The target is an F-box associated domain-containing protein from Capsicum.

Target sequence: MFTFDSSKNDYKAVMFMYDTYSPDRRKFVTVASLKGKKWRLHEFAYEIVSARDGITLHERLHYRVRVKHVWDGYGGHNTVIYFDPISEKFHMLPIPEHGREKNEIAGLGILNECLCMARQEHDRGFEILIIKQDGIKESWTSLFS

Starting minibinder sequence: MDVKATITTKKGSVFIAEFPLDAKDIDEAVRKYMAAFGDFLRDYGVKNVTFEADGETVTVPIN

Here is the predicted structure of the unmutated complex.
């Protein structure tokens, strides 16, 4: 997937891949700089829910991931990470908490040039949230319910 | 288009990458992919890459 690094006037390409011979499917990410003719490879700790469903907004690549708790061997929930082409690093996107419930993110999208997510709550049904200021947890706003 | 790349290394490891790519056909997809990742594939010791998209399959050797 491609995005633009405005600080260097360069496109960055990001590829997620997994080892087919590993029982735990060790995951890797390769970041390539097109103008710089450079690449970096890192083992990747997150499980991408769907690499086909990545969302580019303001040069950042957003993906849903599963986060597993090591201590219970099961249990985990979806969250959102994004790739910053300037730093070439991945960051967790702050998401509004719902007390002690796990977040189940059904999808990501773009609405009015803002990132939005569809979220299912265990006993409260379905909501759509939109982030008004990128990276600012308090700027998430419910569009209905 | 949705692309599946099967990456086989000279040491015999096999990796799979799946990604969307803005391309009209598989030949364009291969060109764009190789422009972005060709140096990585050569440096890492990749033997070939098999691309699958839109019911077509192409295998590209890495030199």
């Amino acid at each position: 997937m491609f995005t633009f690094d405005s600080s260097k006037n360069d496109y960055k390409a990001v590829m997620f891949m997994y080892d087919t011979y590993s029982p735990d499917r060790r995951k890797f990410v390769t970041v390539a700089s097109l103008k710089g003719k450079k690449w970096r490879l890192h083992e990747f700790a997150y499980e991408i829910v769907s690499a086909r469903d990545g969302i580019t907004l303001h040069e950042r690549l957003h993906y849903r991931v599963r986060v597993k708790h090591v201590w219970d061997g099961y249990g985990g929930h979806n969250t959102v990470i994004y790739f910053d082409p300037i730093s070439e690093k991945f960051h967790m996107l702050p998401i509004p908490e719902h007390g002690r419930e796990k977040n189940e993110i059904a999808g990501l999208g773009i609405l009015n040039e803002c990132l939005c997510m569809a979220r299912q709550e265990h006993d409260r049904g379905f909501e759509i949230l939109i982030i008004k200021q990128d990276g600012i947890k308090e700027s998430w706003t419910s569009l209905f319910s | 288009m949705d692309v599946k790349a099967t990456i086989t290394t000279k040491k015999g490891s096999v990796f799979i990458a799946e990604f969307p790519l803005d391309a009209k056909d598989i030949d364009e997809a291969v060109r764009k992919y190789m422009a972005a990742f060709g140096d990585f594939l050569r440096d890492y010791g990749v033997k070939n890459v098999t691309f699958e998209a839109d019911g077509e399959t192409v295998t590209v050797p890495i030199n």

Nothing here has been measured: all structures and effects on binding are a model's predictions.

What does p.Tyr33Phe do to the binder's helix, where Tyr33 rests against target Met15? The modelled interface is essentially unchanged, and the starting design stays. Phe33 keeps that contact and binder Phe40 picks up target Leu41, so the hydroxyl seems to contribute little.

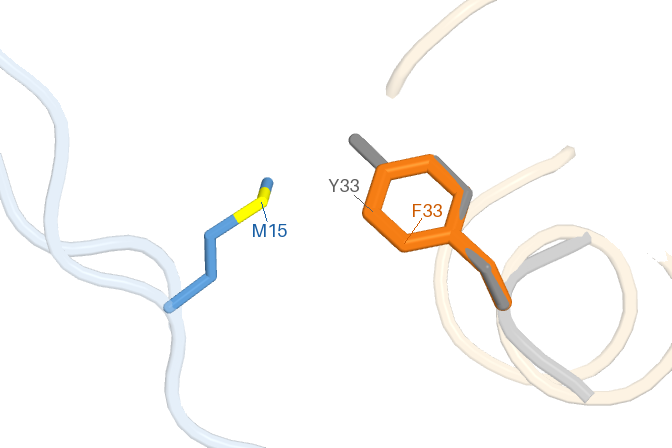
Close-up of p.Tyr33Phe beside target Met15, with the old side chain gray, the new one orange and target residues blue. Here and below, any dashes link polar atoms that lie close in one sampled model; the text counts only contacts that most of the models share.

One turn along the helix, Phe37 lies against target Ala13, Val14, Met15, Thr30 and Ala32. How does p.Phe37Leu fare? It is expected to reduce affinity greatly and is dropped. No reliable pose emerges, perhaps because leucine, though hydrophobic, cannot cover this patch as a flat ring does.

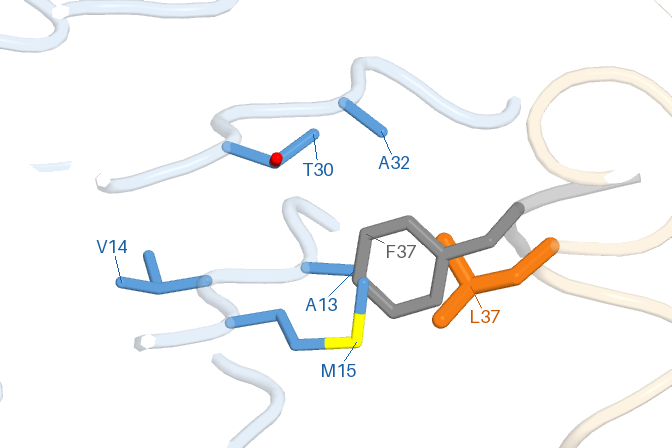
The p.Phe37Leu change with target Ala13, Val14, Met15, Thr30 and Ala32.

What follows from p.Phe40Tyr, at a helix residue that contacts target Met15, Met17, Thr30 and Trp39? The modelled interface deteriorates sharply, so Phe40 stays. The binder cannot be placed with confidence; the added hydroxyl may lack room or a partner in these largely nonpolar surroundings.

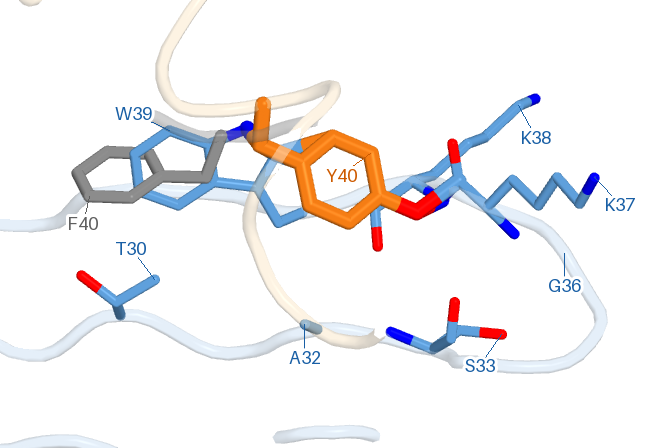
The p.Phe40Tyr change near target residues including Thr30, Ala32 and Trp39.

Pro20, in the binder's second strand, touches target Arg52, while Tyr33 touches target Met15. What happens with p.Pro20Ser and p.Tyr33Gln together? The pair is expected to enhance affinity, giving a new best design so far. Ser20 still meets Arg52, and Gln33 only grazes target Phe2 and Met15. Binder Ala36 gains target Leu34 and Phe40 gains Leu41, while binder Leu21 loses Phe2. Serine may suit the strand better, or glutamine may let the helix settle, but the round cannot separate them.

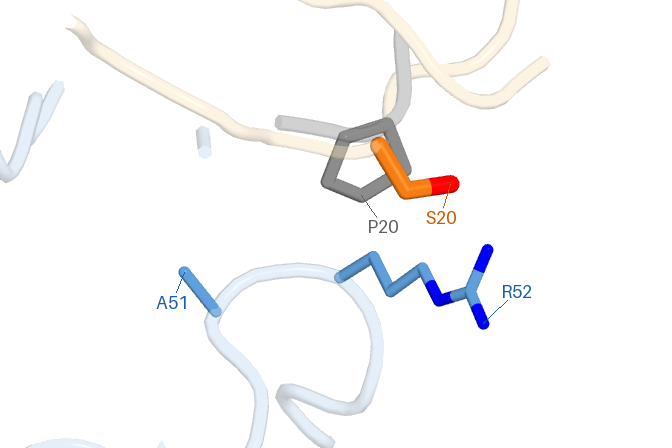
The p.Pro20Ser change beside target Ala51 and Arg52.

In this new design, helix residue Lys32 leans on target Phe2. What comes of reversing its charge with p.Lys32Glu? The modelled interface deteriorates, and lysine is retained. Glu32 hardly reaches Phe2, although binder Phe19 gains target Met15. Lysine's long, positively charged side chain is plausibly the better neighbour for an aromatic ring.

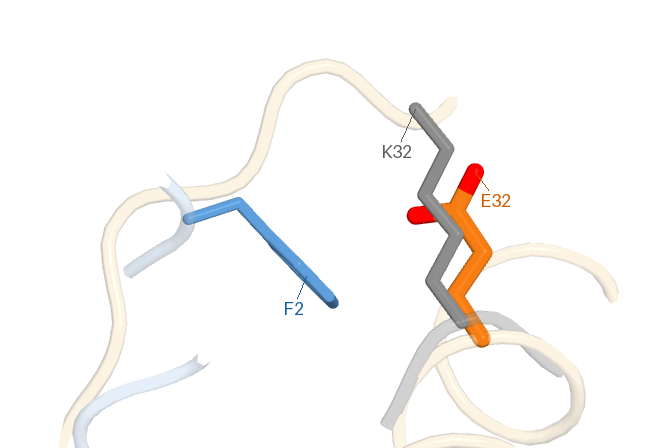
The p.Lys32Glu change beside target Phe2.

How does the target patch of Ala13, Val14, Met15, Thr30 and Ala32 respond when binder Phe37 undergoes p.Phe37Tyr? A large loss of affinity is predicted, and the change is discarded. With no dependable pose to inspect, one can only infer that the ring fits too snugly to accept a polar extension.

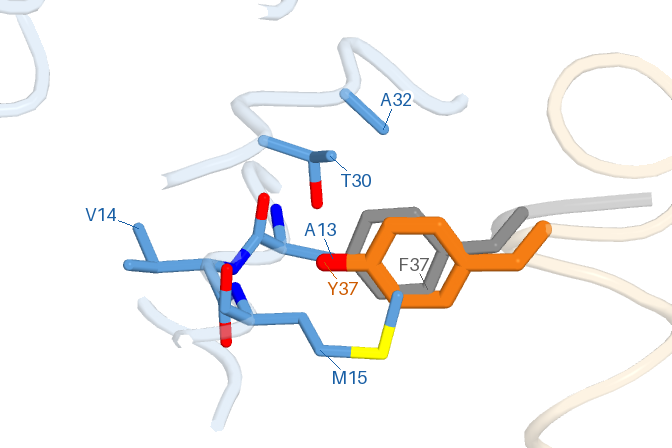
The p.Phe37Tyr change with target Ala13, Val14, Met15, Thr30 and Ala32.

Binder Phe40 now touches target Leu41 as well as Met15, Met17, Thr30 and Trp39. What is the effect of p.Phe40Leu? The modelled interface deteriorates severely, leaving the best design so far in place. Again the pose is uncertain. Taken with the tyrosine result, this suggests that the site needs both phenylalanine's shape and its nonpolar character.

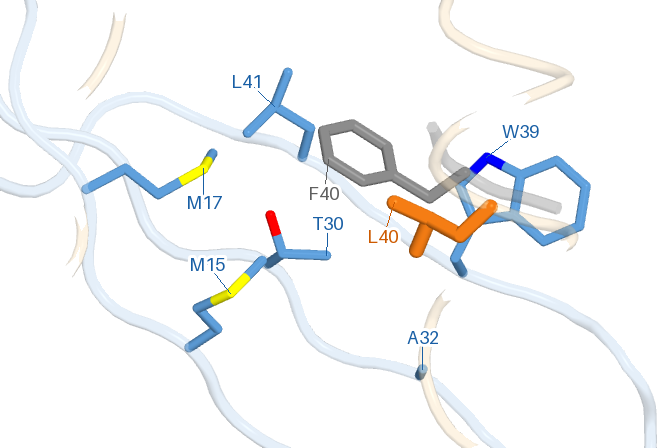
The p.Phe40Leu change among target Met15, Met17, Thr30, Ala32, Trp39 and Leu41.

What about p.Gly12Leu, in the second strand, where glycine only skims target Tyr21? Predicted affinity holds about level, and the change is not adopted. Leu12 makes just as faint a contact, so the extra bulk probably finds little to grip.

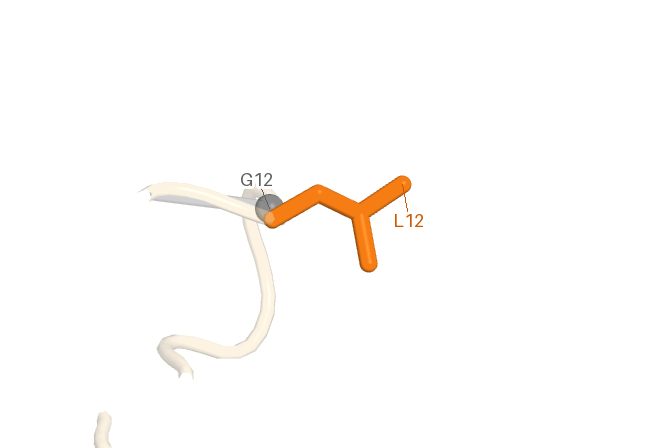
The p.Gly12Leu change, with no target residue close enough to be drawn.

Asp2, in the binder's first strand, lies against target Arg52, and Lys32 against target Phe2. Where does combining p.Asp2Gly with p.Lys32Glu lead? The combination is expected to reduce affinity and is set aside. Gly2 scarcely meets Arg52, while Glu32 does contact Phe2 here; binder Phe19 gains target Met15 and Ala36 loses target Leu34. Removing an acid beside arginine could be costly, but p.Lys32Glu was unfavorable alone, so glycine's share is unclear.

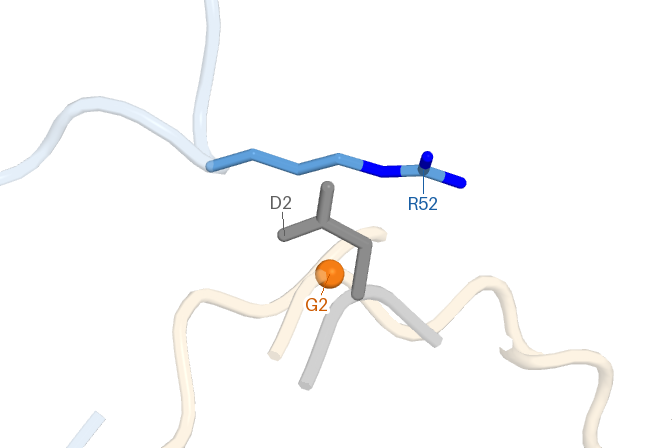
The p.Asp2Gly change beside target Arg52.

Helix residue Asp43 touches target Trp39 and hydrogen-bonds to it. What does lengthening it through p.Asp43Glu do? The modelled interface neither improves nor deteriorates appreciably, so aspartate remains. Glu43 preserves both interactions, suggesting that either acid can reach the tryptophan.

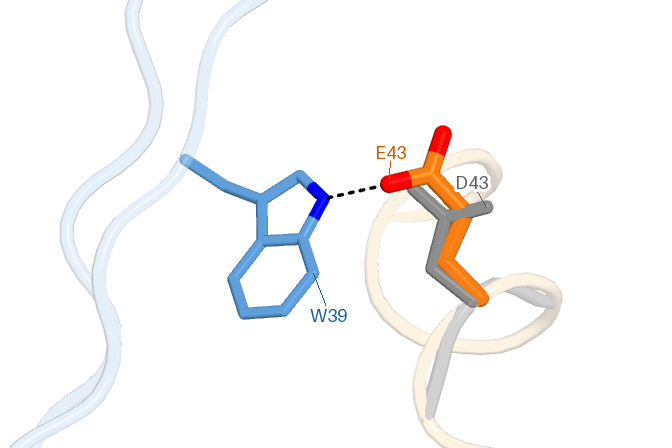
The p.Asp43Glu change beside target Trp39.

How much changes with p.Ala36Gly, which removes a helix methyl group lying against target Phe2 and Leu34? Affinity is expected to fall steeply, and alanine is kept. The binder adopts a different pose, with a backbone hydrogen bond between Gly36 and target Ser145. Losing the methyl's packing, or loosening the helix with glycine, may undermine the original arrangement.

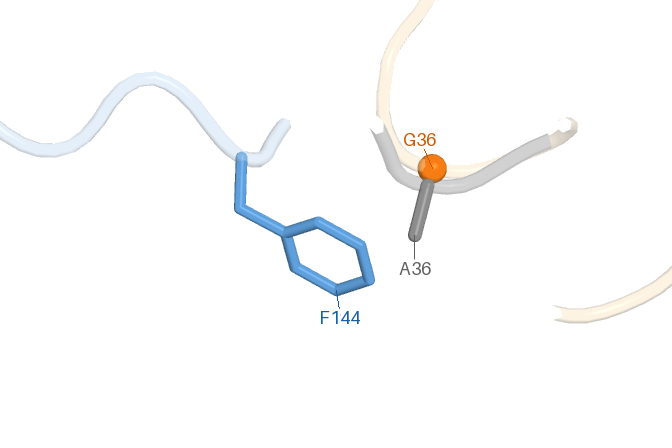
The p.Ala36Gly change near target Phe144, with the old binder laid onto the new pose.

Binder Ala17, in the second strand, shares target Met15 and Met17 with Phe40, which also contacts Thr30, Trp39 and Leu41. What results from p.Ala17Asp plus p.Phe40Met? The modelled interface deteriorates drastically, and neither is carried forward. No trustworthy pose is found. Burying a charge against methionines and removing the ring are both plausible causes, and this round isolates neither.

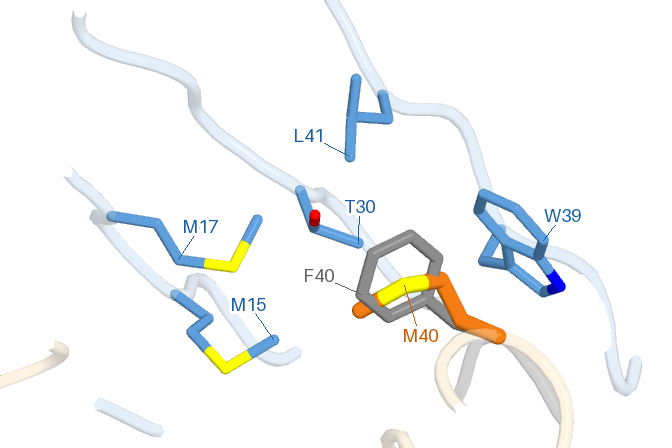
The p.Phe40Met change among target Met15, Met17, Thr30, Trp39 and Leu41.

Further along that strand, Phe19 just brushes target Ala51 and Arg52. How does the design respond to p.Phe19Asp? The modelled interface improves, and this becomes the best design so far. Asp19 contacts target Met1 and hydrogen-bonds to its backbone, while binder Leu21 regains target Phe2. An underused ring seems to give way to a useful polar anchor, perhaps helped by positive charge at the target chain's amino terminus.

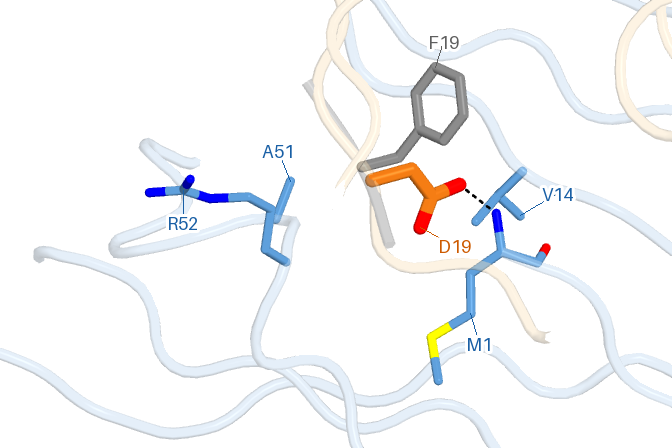
The p.Phe19Asp change with target Met1, Val14, Ala51 and Arg52.

With Asp19 in place, what does p.Phe37Met bring to the binder's contact with target Ala13, Val14, Met15, Thr30 and Ala32? It is expected to reduce affinity substantially, so Phe37 stays. Met37 touches all the same residues, which leaves the result unexplained by contacts alone. A flexible chain may fill the space less well than a rigid ring.

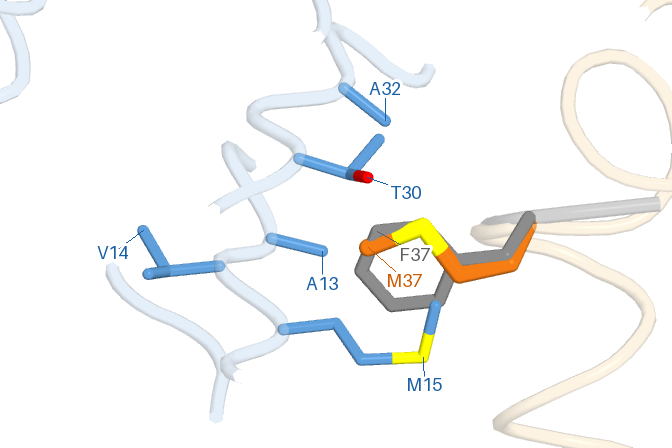
The p.Phe37Met change with target Ala13, Val14, Met15, Thr30 and Ala32.

In the second strand, Ala17 sits against target Met15 and Met17, and Leu21 against target Phe2. How do p.Ala17Val and p.Leu21Thr fare together? The modelled interface deteriorates markedly, and both are dropped. Val17 keeps the methionine contacts, whereas Thr21 has no consistent target partner. Valine may crowd the site, or threonine may weaken hydrophobic packing; either or both could be responsible.

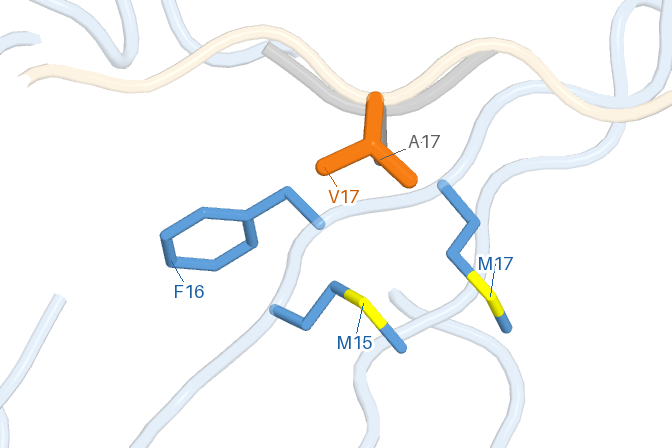
The p.Ala17Val change beside target Met15, Phe16 and Met17.

What if p.Asp19Phe is paired with p.Ser20Glu, given that binder Asp19 hydrogen-bonds to target Met1 and Ser20 touches target Arg52? The pair is expected to reduce affinity and is not kept. Phe19 returns to its faint contact with Ala51 and Arg52, and Glu20 stays against Arg52. Losing the Met1 bond fits the earlier comparison at position 19, though glutamate's own effect is unknown.

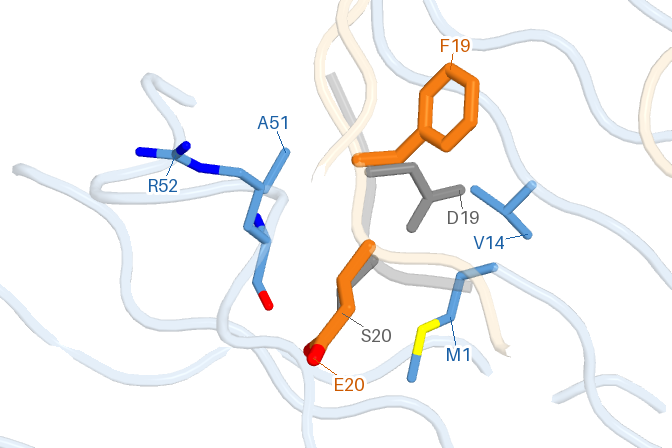
The p.Asp19Phe and p.Ser20Glu changes with target Met1, Val14, Ala51 and Arg52.

And what of p.Asp19Arg, a charge reversal at the binder residue bonded to target Met1? Predicted affinity drops sharply, so Asp19 remains. Arg19 lies against target Met15 instead, and binder Lys32 loses target Phe2. Arginine gives up the hydrogen bond, as phenylalanine does, and may also be repelled by the nearby amino terminus and Arg52.

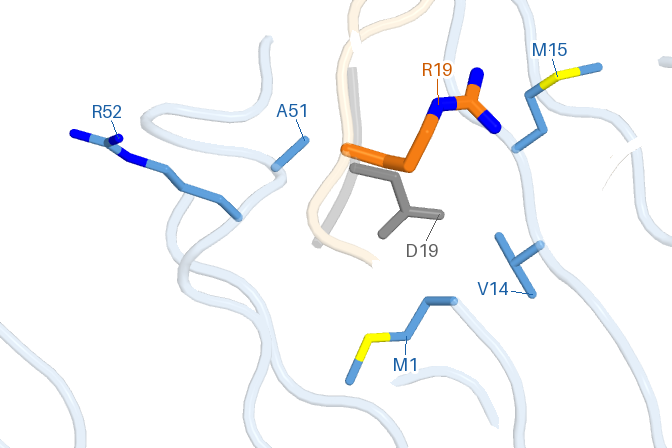
The p.Asp19Arg change with target Met1, Val14, Met15, Ala51 and Arg52.

Binder Phe37 and Phe40 share target Met15 and Thr30, the former also covering Ala13, Val14 and Ala32, the latter Met17, Trp39 and Leu41. What happens when p.Phe37Tyr and p.Phe40Tyr are combined? The modelled interface deteriorates greatly, and the pair is discarded. As with each change alone, no convincing pose appears, consistent with neither site accommodating a hydroxyl.

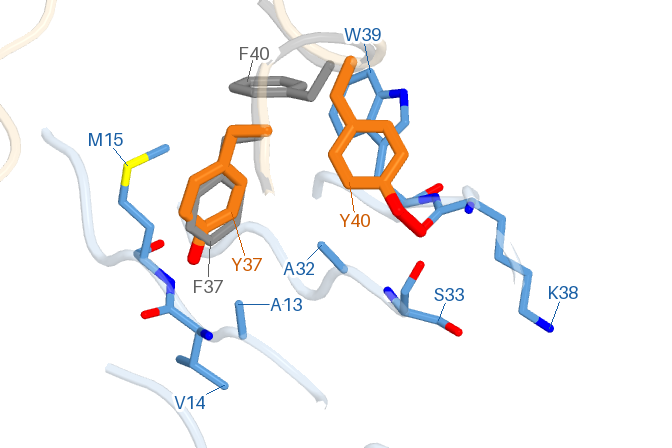
The p.Phe37Tyr and p.Phe40Tyr changes near target residues including Ala13, Met15, Ala32 and Trp39.

The best design overall carries p.Phe19Asp, p.Pro20Ser and p.Tyr33Gln. Its interface is confidently modelled, and it is expected to enhance affinity greatly over the start.

Final sequence: MDVKATITTKKGSVFIAEDSLDAKDIDEAVRKQMAAFGDFLRDYGVKNVTFEADGETVTVPIN

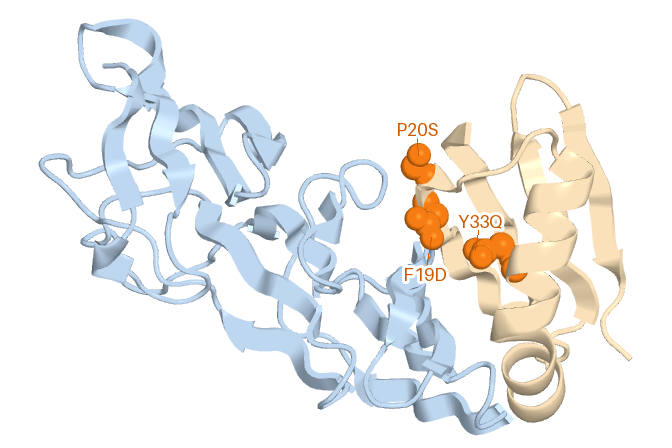
The final complex, with the target pale blue, the binder pale orange and side chains that differ from the start as orange spheres.

The predictions favor a binder that covers the target's sheet around Met15, Met17 and Thr30 with phenylalanines at positions 37 and 40, supported by alanine at 36. Alongside them, binder Val14 and Ile16 form backbone hydrogen bonds with target Thr20 and Tyr18, and Ile7, Phe15 and Tyr44 add packing, although none of these was varied.

Around that core, the predictions favor aspartate at 19 for the target's Met1 backbone, lysine at 32 against target Phe2, and either acid at 43 for target Trp39. Binder Asp2, which forms a salt bridge with target Arg52 in the final model, is worth retaining, as are Ala17 and Leu21, though all were changed only in pairs. Ser20 and Gln33 are favored jointly, and position 12 appears permissive. The substitutions to avoid are leucine or tyrosine at 37 or 40, methionine at 37, glycine at 36, glutamate at 32, and arginine or a return to phenylalanine at 19.